Sequence changes in a 94-residue minibinder against a DUF600 domain-containing protein

The target was a DUF600 domain-containing protein, whose sequence was: MKEFEERFSELQADMVSICMEYVENRADKVYVYASYEEDMISSSFFYFINNNYVECHKVNDALKNGEKRYDVSPERMFQVLQIISEDIERIEMLCKEYEKDMPTEMKLIYDTKSGKFKAEYEYDLIHTNDDIKTADDFADEWFEEVKNNNL

The starting minibinder sequence was: GVTFAEAKSRRAKYIKALGKWQRAIIKGASKEEQERLKKEAKKRLNEFIEGVKKIPDEEVAELIIDIARALPNAEGKKVDISKIMAALKNEENV

Predicted complex (target, then binder):
């Protein structure tokens, strides 16, 4: 049987992998935001492509002349998000199985050139404790943080 | 423009109301409190739908509405807001 850490990492790798499939493996970095607080799930993803930080629906804005266009249809985005949500649920079940705390927030970064993977976790409620902001507002803040700091 | 900004504002109010209802279910609040929060979430859903109907792309608007109407059916189960946000952002880009 695989250990918790290995199974946990495999699920995160699947989340990154489906985001890479969305761009046909043509991105320099992939960023995945995942929120899970008290059965409320939210996720989003964005990229660093050709020295530009771009949200998943705007990946064509990062293309150089002559590069093949990406398919940014809502249906394709929904398929990616569905798989990410299924992986979040699998992580939650895995955490229960091993009596580990489930992260309320996961920020995943994959650098395709180096192969380096970084994950940051929170375990406290974030959007639940905010009267105004939703999980997507915090995801947007992370996008701006990444862009402004060239992370 | 203004109609898209209105839909975004109403989206946030709907999501917060939905979260409060979900939390009340999880924590086992009284039936009366759960019904009050459910009614509030449905009110905010209707307000959000009215805002979305003002978006020019009718096909995208209907997609957002279908997703939003499905969210309350999760009653006590996992509620996923990812698709509603992706659809709304994609409409802005059009």
């Amino acid at each position: 049987m695989k250990e918790f850490e290995e199974r946990f990492s495999e699920l995160q790798a699947d989340m990154v992998s489906i985001c890479m499939e969305y761009v046909e493996n043509r991105a320099d970095k992939v960023y995945v935001y995942a929120s899970y607080e008290e059965d409320m799930i939210s996720s989003s993803f964005f990229y660093f492509i050709n020295n530009n930080y771009v949200e998943c629906h705007k990946v064509n804005d990062a293309l150089k002349n002559g590069e093949k266009r990406y398919d940014v249809s809502p249906e394709r985005m929904f398929q990616v998000l569905q798989i990410i949500s299924e992986d979040i649920e699998r992580i939650e079940m895995l955490c229960k199985e091993y009596e580990k705390d489930m992260p309320t927030e996961m920020k995943l970064i994959y650098d395709t050139k180096s192969g380096k993977f970084k994950a940051e976790y929170e375990y406290d409620l974030i959007h639940t404790n905010d009267d105004i902001k939703t999980a997507d507002d915090f995801a947007d803040e992370w996008f701006e943080e990444v862009k402004n700091n060239n992370l | 423009g203004v109609t898209f900004a209105e839909a975004k504002s109403r989206r946030a109010k709907y999501i917060k109301a939905l979260g409060k209802w979900q939390r009340a279910i999880i924590k086992g609040a009284s039936k009366e409190e759960q019904e009050r929060l459910k009614k509030e979430a449905k009110k905010r859903l209707n307000e959000f739908i009215e805002g979305v109907k003002k978006i020019p792309d009718e096909e995208v608007a209907e997609l957002i509405i279908d997703i939003a109407r499905a969210l309350p059916n999760a009653e006590g189960k996992k509620v996923d807001i990812s698709k509603i946000m992706a659809a709304l952002k994609n409409e802005e880009n059009v």

None of the proteins described here was made or tested in the laboratory; every structure, contact and effect on binding is a computed prediction.

The first mutant carried a single mutation, D80->M, in the loop just before the binder's helix 4. It strongly underperformed the parent sequence in silico. In the parent sequence, D80 lay against target strand residue I41 and hydrogen-bonded to target helix residue S85. M80 kept no steady contact with the target, and the predicted pose shifted. A likely reason is that methionine's nonpolar side chain cannot replace the hydrogen bond that aspartate formed with the serine. D80 was retained.

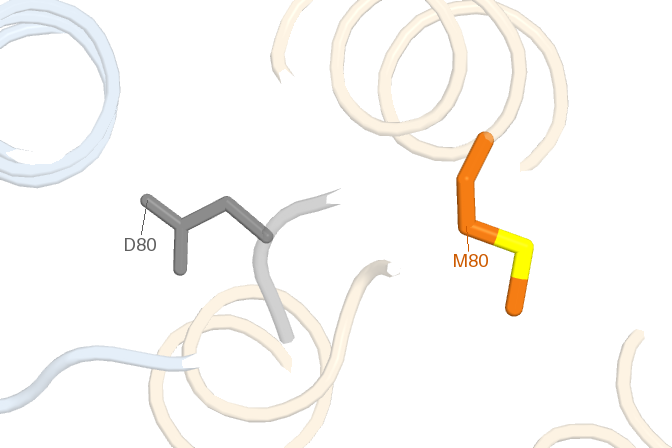
Close-up of D80->M with the old binder laid onto the new pose, the old side chain in gray and the new one in orange; no target residue, which would be blue, is close enough to be drawn. The close-ups each come from a single predicted structure, whose polar contacts are dashed; the text goes by what most predictions agree on, which may be fewer bonds.

The next mutant combined S82->H and N93->L, both in helix 4. In silico it fell far short of the parent sequence. S82 had hydrogen-bonded to both the backbone and the side chain of target S43 and touched L81, while N93 had rested against H57 and K58 on a target loop. The mutant's predicted complex was too uncertain for any new contacts to be read. Histidine is much bulkier than serine and may not have fitted beside S43, but the two mutations were made together and their effects cannot be separated.

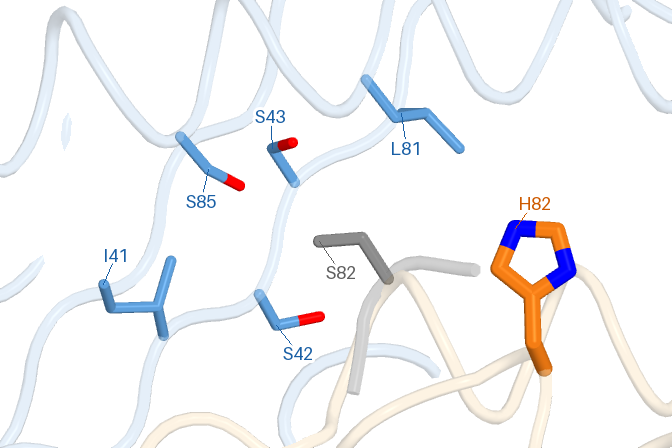
Close-up of S82->H, with the mutant laid onto the earlier design's pose, beside target residues I41, S42, S43, L81 and S85.

S82 was then changed alone, to the closely related threonine (S82->T). This mutant also strongly underperformed in silico. T82 still hydrogen-bonded to the backbone of target S43 and still touched L81, but the bond to the S43 side chain was replaced by simple packing. Elsewhere, binder I26 lost its contact with target E38. Threonine differs from serine by one methyl group, so the result may mean that there is little spare room here, although the contacts alone do not account for so large a drop.

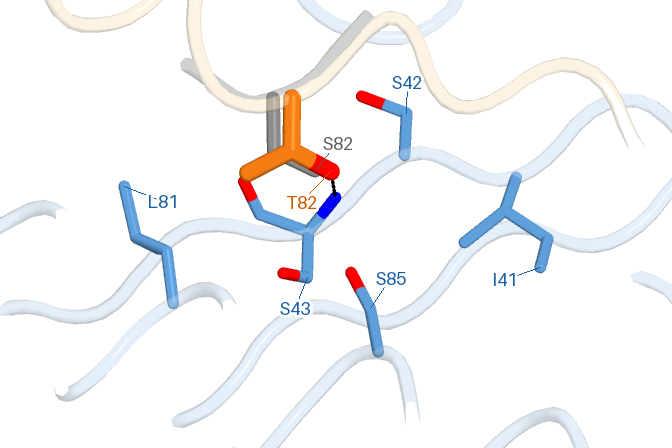
Close-up of S82->T beside target residues I41, S42, S43, L81 and S85.

A double mutant in helix 1 followed, with G19->F and R23->E. It underperformed the parent sequence by a wide margin in silico. G19 had made only slight contact with target M40. R23 had lain against E38 and T128 and formed a salt bridge with E38. The model of the mutant was not reliable enough to show what replaced these contacts. Glutamate at position 23 would place a negative charge near the negative E38, which may have contributed, but the large phenylalanine at position 19 could equally have been responsible.

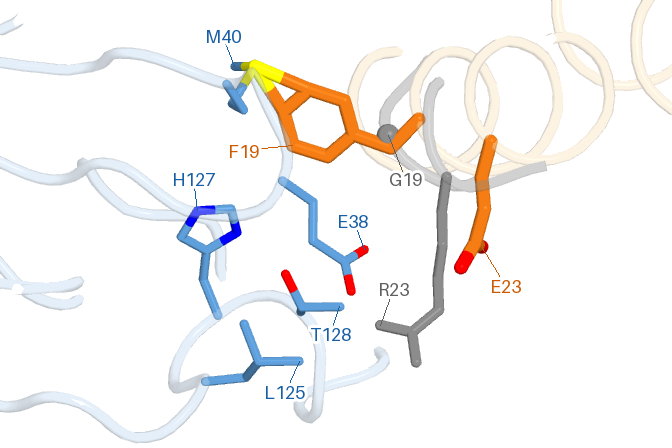
Close-up of G19->F and R23->E beside target residues E38, M40, L125, H127 and T128.

The following mutant replaced a charged residue in helix 1 with an aromatic one, R11->Y. It strongly outperformed the parent sequence in silico and became the new parent sequence. R11 had formed a hydrogen bond to target T134 and salt bridges with D136 and D137. Y11 gave these up for a hydrogen bond to D136 and packing against the same residue. Binder residues I15 and I81 both gained contact with target M40, whereas Q22 and V79 lost theirs, and S82 lost its bond to the S43 side chain. Tyrosine may suit this site because it pairs a broad aromatic ring with a polar hydroxyl group, though the fewer charged contacts would not by themselves have suggested so large a gain.

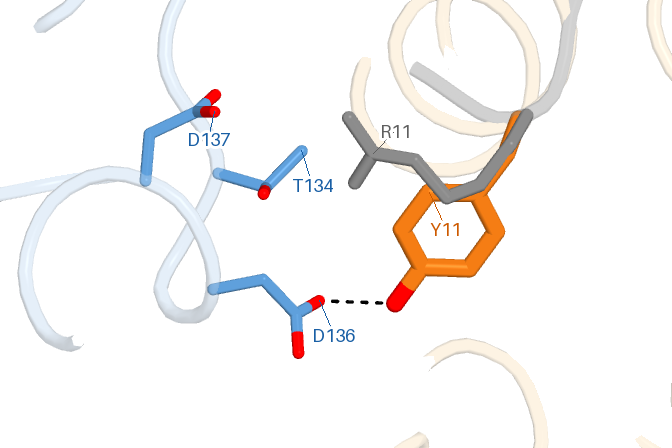
Close-up of R11->Y beside target residues T134, D136 and D137.

With Y11 in place, A87->V was introduced in helix 4. The mutant performed about the same as the parent sequence in silico. A87 had rested against F78, an aromatic residue on a target helix, and V87 did the same. Valine is only slightly larger than alanine and equally nonpolar, which is consistent with the unchanged result. A87 was kept.

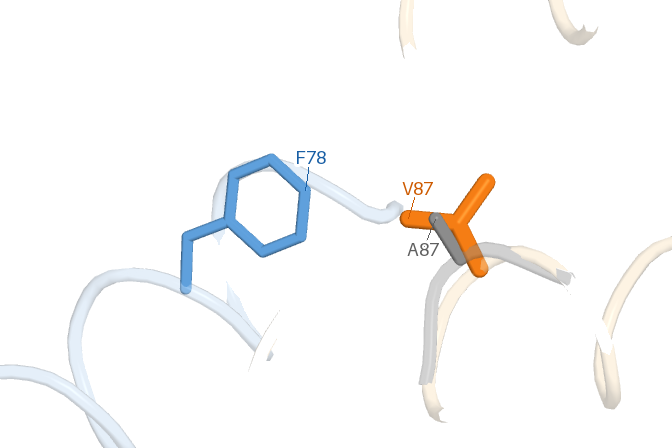
Close-up of A87->V beside target residue F78.

Two further helix 4 positions were changed together in the mutant I81->E, K89->R. It strongly underperformed in silico. I81 had touched target M40 and S42, and its backbone had hydrogen-bonded to the backbone of I41. E81 kept the backbone bond and the contact with S42 but lost M40. K89 had bridged E55 and D140 and touched H57; R89 instead paired with D136 and D140. Y11 lost both of its contacts with D136, even as new salt bridges appeared elsewhere. Placing a charged side chain where isoleucine had met the nonpolar M40 is one plausible cause, but the share of each mutation remains unknown.

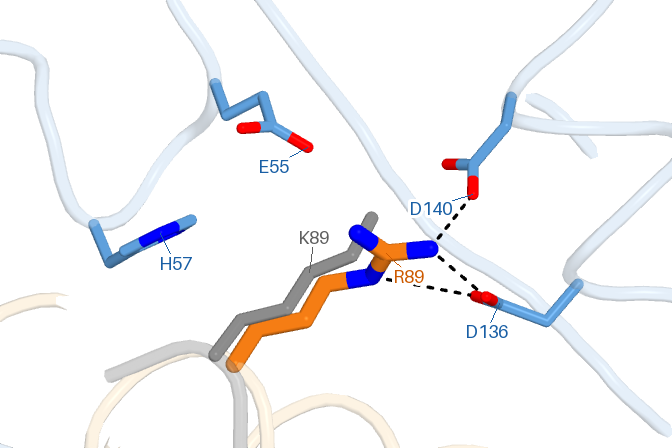
Close-up of K89->R beside target residues E55, H57, D136 and D140.

In the loop before helix 4, V79->F enlarged a nonpolar side chain. In silico, this mutant was on a par with the parent sequence. The backbone of residue 79 continued to hydrogen-bond with the backbones of target D39 and I41, and F79 added packing against M40. Because the backbone bonds do not depend on the side chain's identity, their survival may explain why the substitution was tolerated. The extra contact with M40 brought no predicted advantage, and V79 stayed.

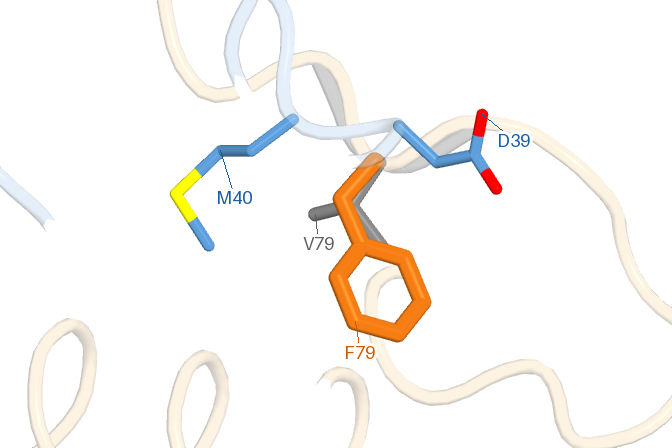
Close-up of V79->F beside target residues D39 and M40.

The next mutant paired D80->P with I81->M. It underperformed the parent sequence in silico, though less severely than D80->M had against its own parent. P80 made only a marginal contact with target I41 and lost the hydrogen bond to S85. M81 preserved all the contacts of I81, with M40, S42 and the backbone of I41. Y11 lost its contacts with D136. Proline's side chain cannot form the hydrogen bond that aspartate made, which may account for part of the decline, but I81->M cannot be cleared of blame.

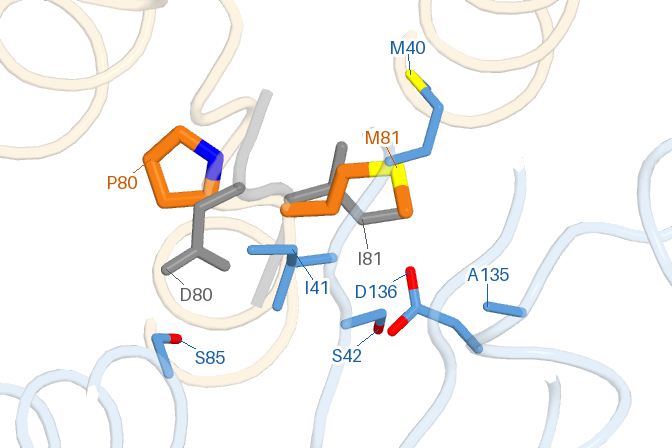
Close-up of D80->P and I81->M beside target residues M40, I41, S42, S85, A135 and D136.

K16->R in helix 1 and L63->M in helix 3 were tested together. The mutant performed much like the parent sequence in silico. K16 had hydrogen-bonded to the backbones of target H127, D130 and K133; R16 hydrogen-bonded only to the backbone of D131, while still lying against D131 and I132. M63 kept the contact of L63 with F78 and added one with P74. Both mutations preserved the general character of the side chain, positive in one case and nonpolar in the other, which may be why the outcome barely moved. Neither was carried forward.

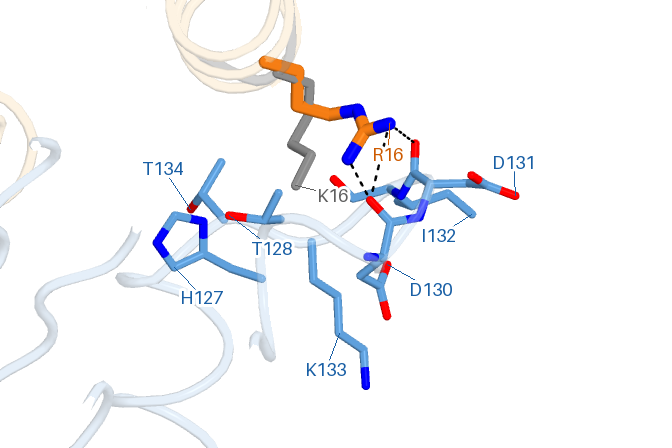
Close-up of K16->R beside target residues H127, T128, D130, D131, I132, K133 and T134.

K89->R was then combined with a different partner, I15->L in helix 1. The result strongly underperformed in silico. L15 kept the contact with target T134 but lost M40, which binder L18 now touched instead. R89 retained every contact of K89: the salt bridges with E55 and D140 and the packing against H57. Y11 no longer packed against D136, and N90 and N93 both moved away from H57. The change in shape from isoleucine to leucine may have disturbed the packing of helix 1, but the retained contacts of R89 do not prove that mutation harmless.

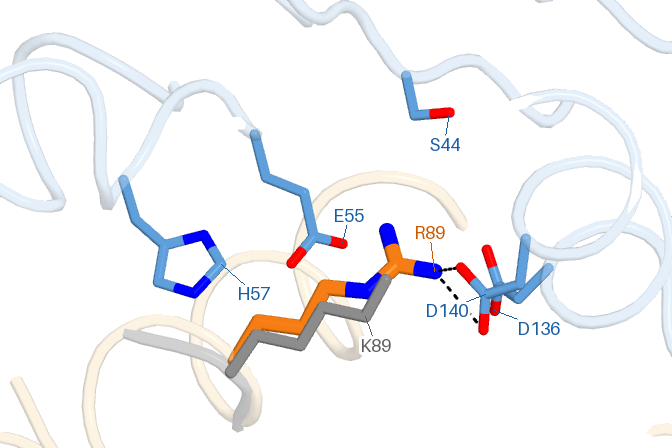
Close-up of K89->R beside target residues S44, E55, H57, D136 and D140.

M85->R put a positive charge into helix 4, close to acidic target residues. This mutant underperformed in silico. M85 had simply rested against D136. R85 formed salt bridges with D136 and D140 and also touched S44, yet I15 and I81 lost their contacts with M40, and A87 lost F78. The attraction between opposite charges was therefore not enough to give a predicted benefit. The lost nonpolar contacts may have outweighed it.

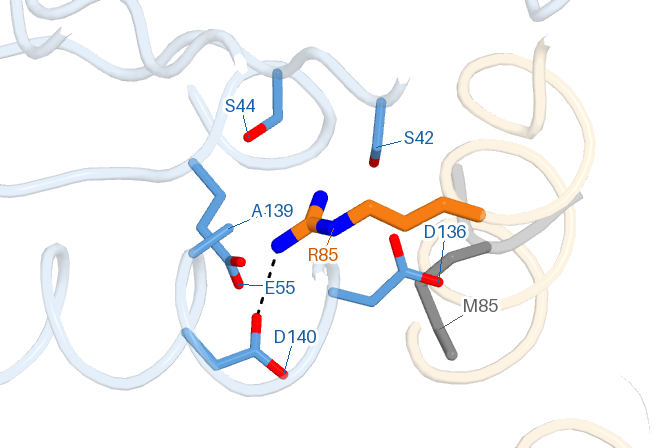
Close-up of M85->R beside target residues S42, S44, E55, D136, A139 and D140.

The mutant P72->F, K77->G changed two places at the edge of the interface, one in helix 3 and one in the following loop. It outperformed the parent sequence in silico, and both mutations were carried forward alongside Y11. Neither P72 nor F72 had a steady contact with the target, and position 77 only grazed D39 before and after. Elsewhere, Q22 gained contact with D39 and V79 with M40. These small changes do not explain the improvement. An effect within the binder itself is possible, since glycine makes a loop more flexible, but the two mutations were not separated.

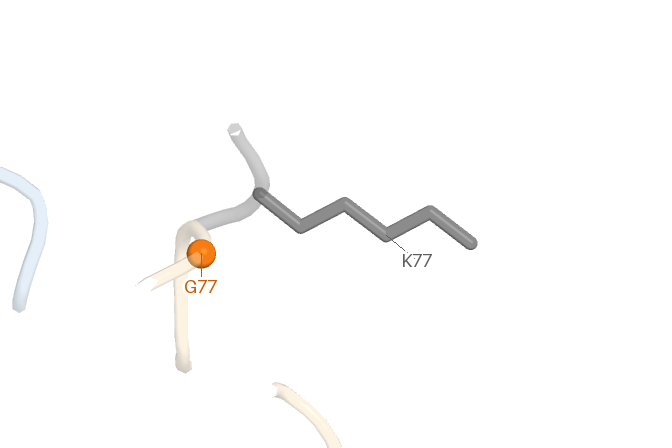
Close-up of K77->G, where no target residue is close enough to be drawn.

K27->R, in helix 1, exchanged one positively charged residue for another. Its performance in silico was about equal to that of the new parent sequence. K27 had scarcely reached target E38, whereas R27 formed a salt bridge with it. Since the charge at position 27 was unchanged, the swap may have altered little overall, and the added salt bridge gave no predicted gain.

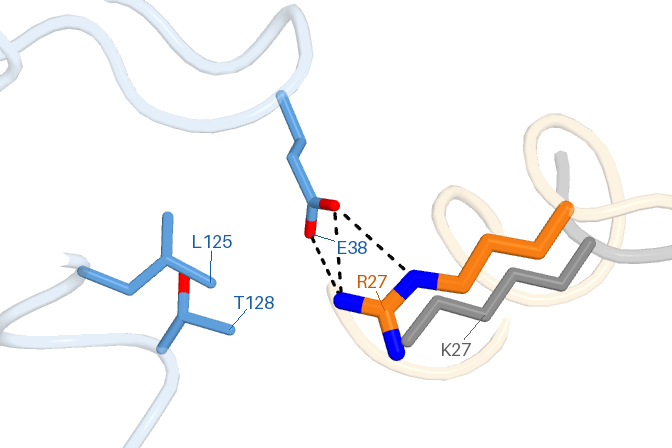
Close-up of K27->R beside target residues E38, L125 and T128.

A double mutant then joined L63->I in helix 3 to K78->E in the loop before helix 4. In silico it neither outperformed nor underperformed the parent sequence to any clear degree. I63 kept the contact with target F78. K78 had hydrogen-bonded to Y36, formed a salt bridge with E92, and lain against Y36, D39, I41 and E89. E78 retained the hydrogen bond and most of the packing but lost the salt bridge, and now sat near the like-charged D39 and E89. A penalty might have been expected from that repulsion; the contacts do not show why none appeared.

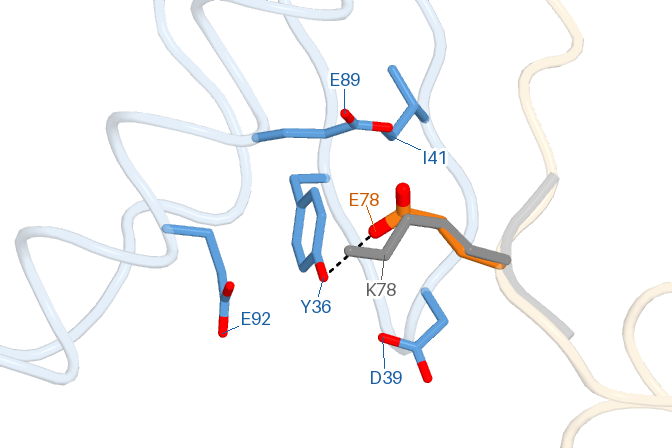
Close-up of K78->E beside target residues Y36, D39, I41, E89 and E92.

Another pair, L63->M and A87->K, altered two residues that met the same target side chain. The mutant performed about as well as the parent sequence in silico. M63 and K87 both kept contact with F78, and K87 also reached P74. Nearby, A86 gained contact with M77 as N90 lost it. The long hydrocarbon part of lysine can lie against nonpolar residues, which may be why a charged residue was accepted at position 87.

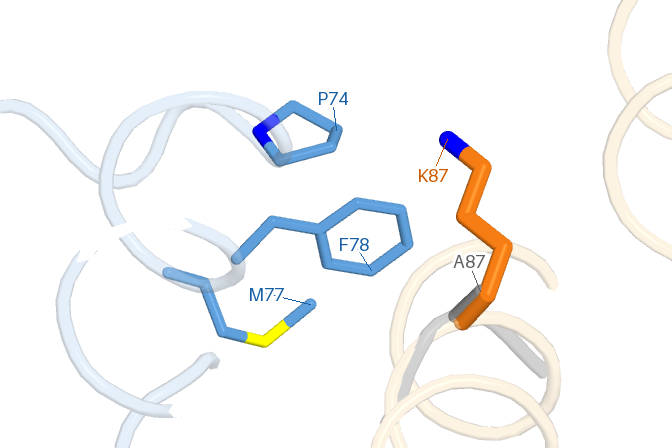
Close-up of A87->K beside target residues P74, M77 and F78.

Two aromatic residues entered helix 4 together in the mutant K83->Y, A87->W. It, too, was level with the parent sequence in silico. K83 had touched F78 and hydrogen-bonded to Q82; Y83 moved to L81 instead. W87 covered both P74 and F78, but L63 and I67 lost their contacts with F78. The large tryptophan may have taken over surface that those two residues had used, leaving little net change.

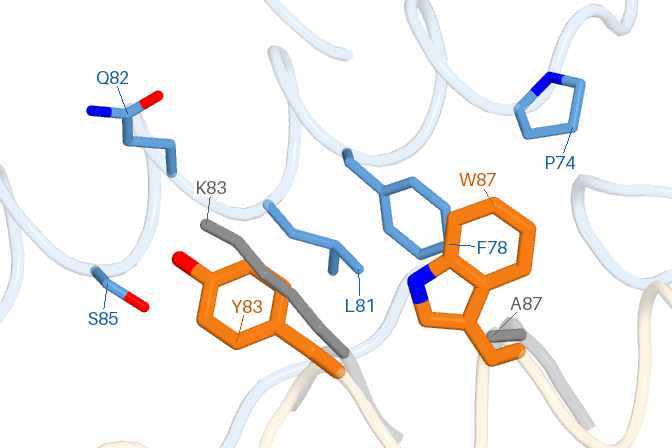
Close-up of K83->Y and A87->W beside target residues P74, F78, L81, Q82 and S85.

The mutant K83->R, A86->N also altered helix 4. Again its performance in silico was about the same as the parent sequence's. R83 remained against F78 but lost the hydrogen bond to Q82. A86 had only brushed L81, while N86 lay against both M77 and L81; N90 gave up its contact with M77. Gains and losses of similar size may have offset one another. Neither mutation was adopted.

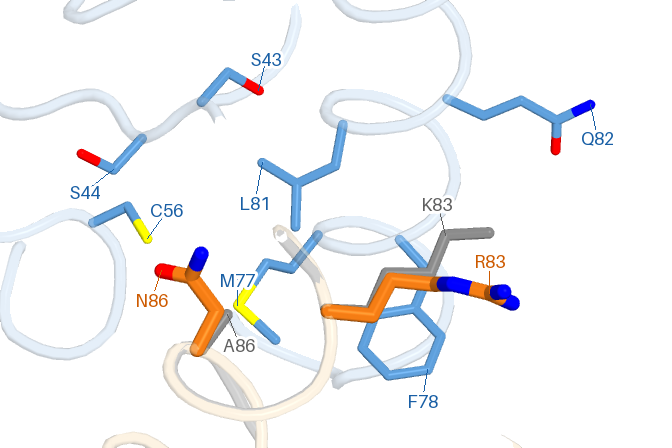
Close-up of K83->R and A86->N beside target residues S43, S44, C56, M77, F78, L81 and Q82.

The best design was therefore the parent sequence carrying R11->Y, P72->F and K77->G, which strongly outperformed the starting sequence in silico: GVTFAEAKSRYAKYIKALGKWQRAIIKGASKEEQERLKKEAKKRLNEFIEGVKKIPDEEVAELIIDIARALFNAEGGKVDISKIMAALKNEENV

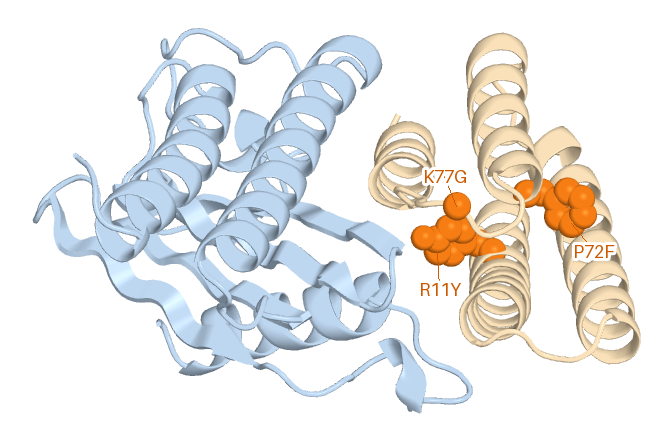
The whole final complex, with the target in pale blue, the binder in pale orange and the side chains that differ from the start shown as orange spheres.

Taken together, the predictions favor a binder that meets this target with small, specific polar contacts on one side and nonpolar packing on the other. Around target I41, S43 and S85, they favor aspartate at position 80 and serine at position 82. Methionine at 80 and threonine at 82 were each strongly unfavorable alone, and the paired mutants containing proline at 80 or histidine at 82 also did worse. Near D136, they favor tyrosine at position 11 over arginine, and methionine at position 85 over arginine. Acidic target residues therefore do not automatically call for a positive charge opposite them.

Isoleucine at positions 15 and 81, lysine at 89, and the G19 and R23 pair are best kept, with less certainty, because they were changed only in combinations. Against F78, the binder needs contact more than one particular side chain: position 87 accepted valine alone, and lysine or tryptophan in pairs, while position 63 accepted isoleucine or methionine in pairs. Positions 27 and 79 tolerated the single changes tried, and positions 16, 78, 83 and 86 tolerated theirs in pairs. Phenylalanine at 72 with glycine at 77 is favored as a pair, for reasons the contacts leave open. The main things to avoid are losing the polar contacts at 80, adding bulk at 82, and assuming that a new salt bridge or an extra contact will improve predicted binding.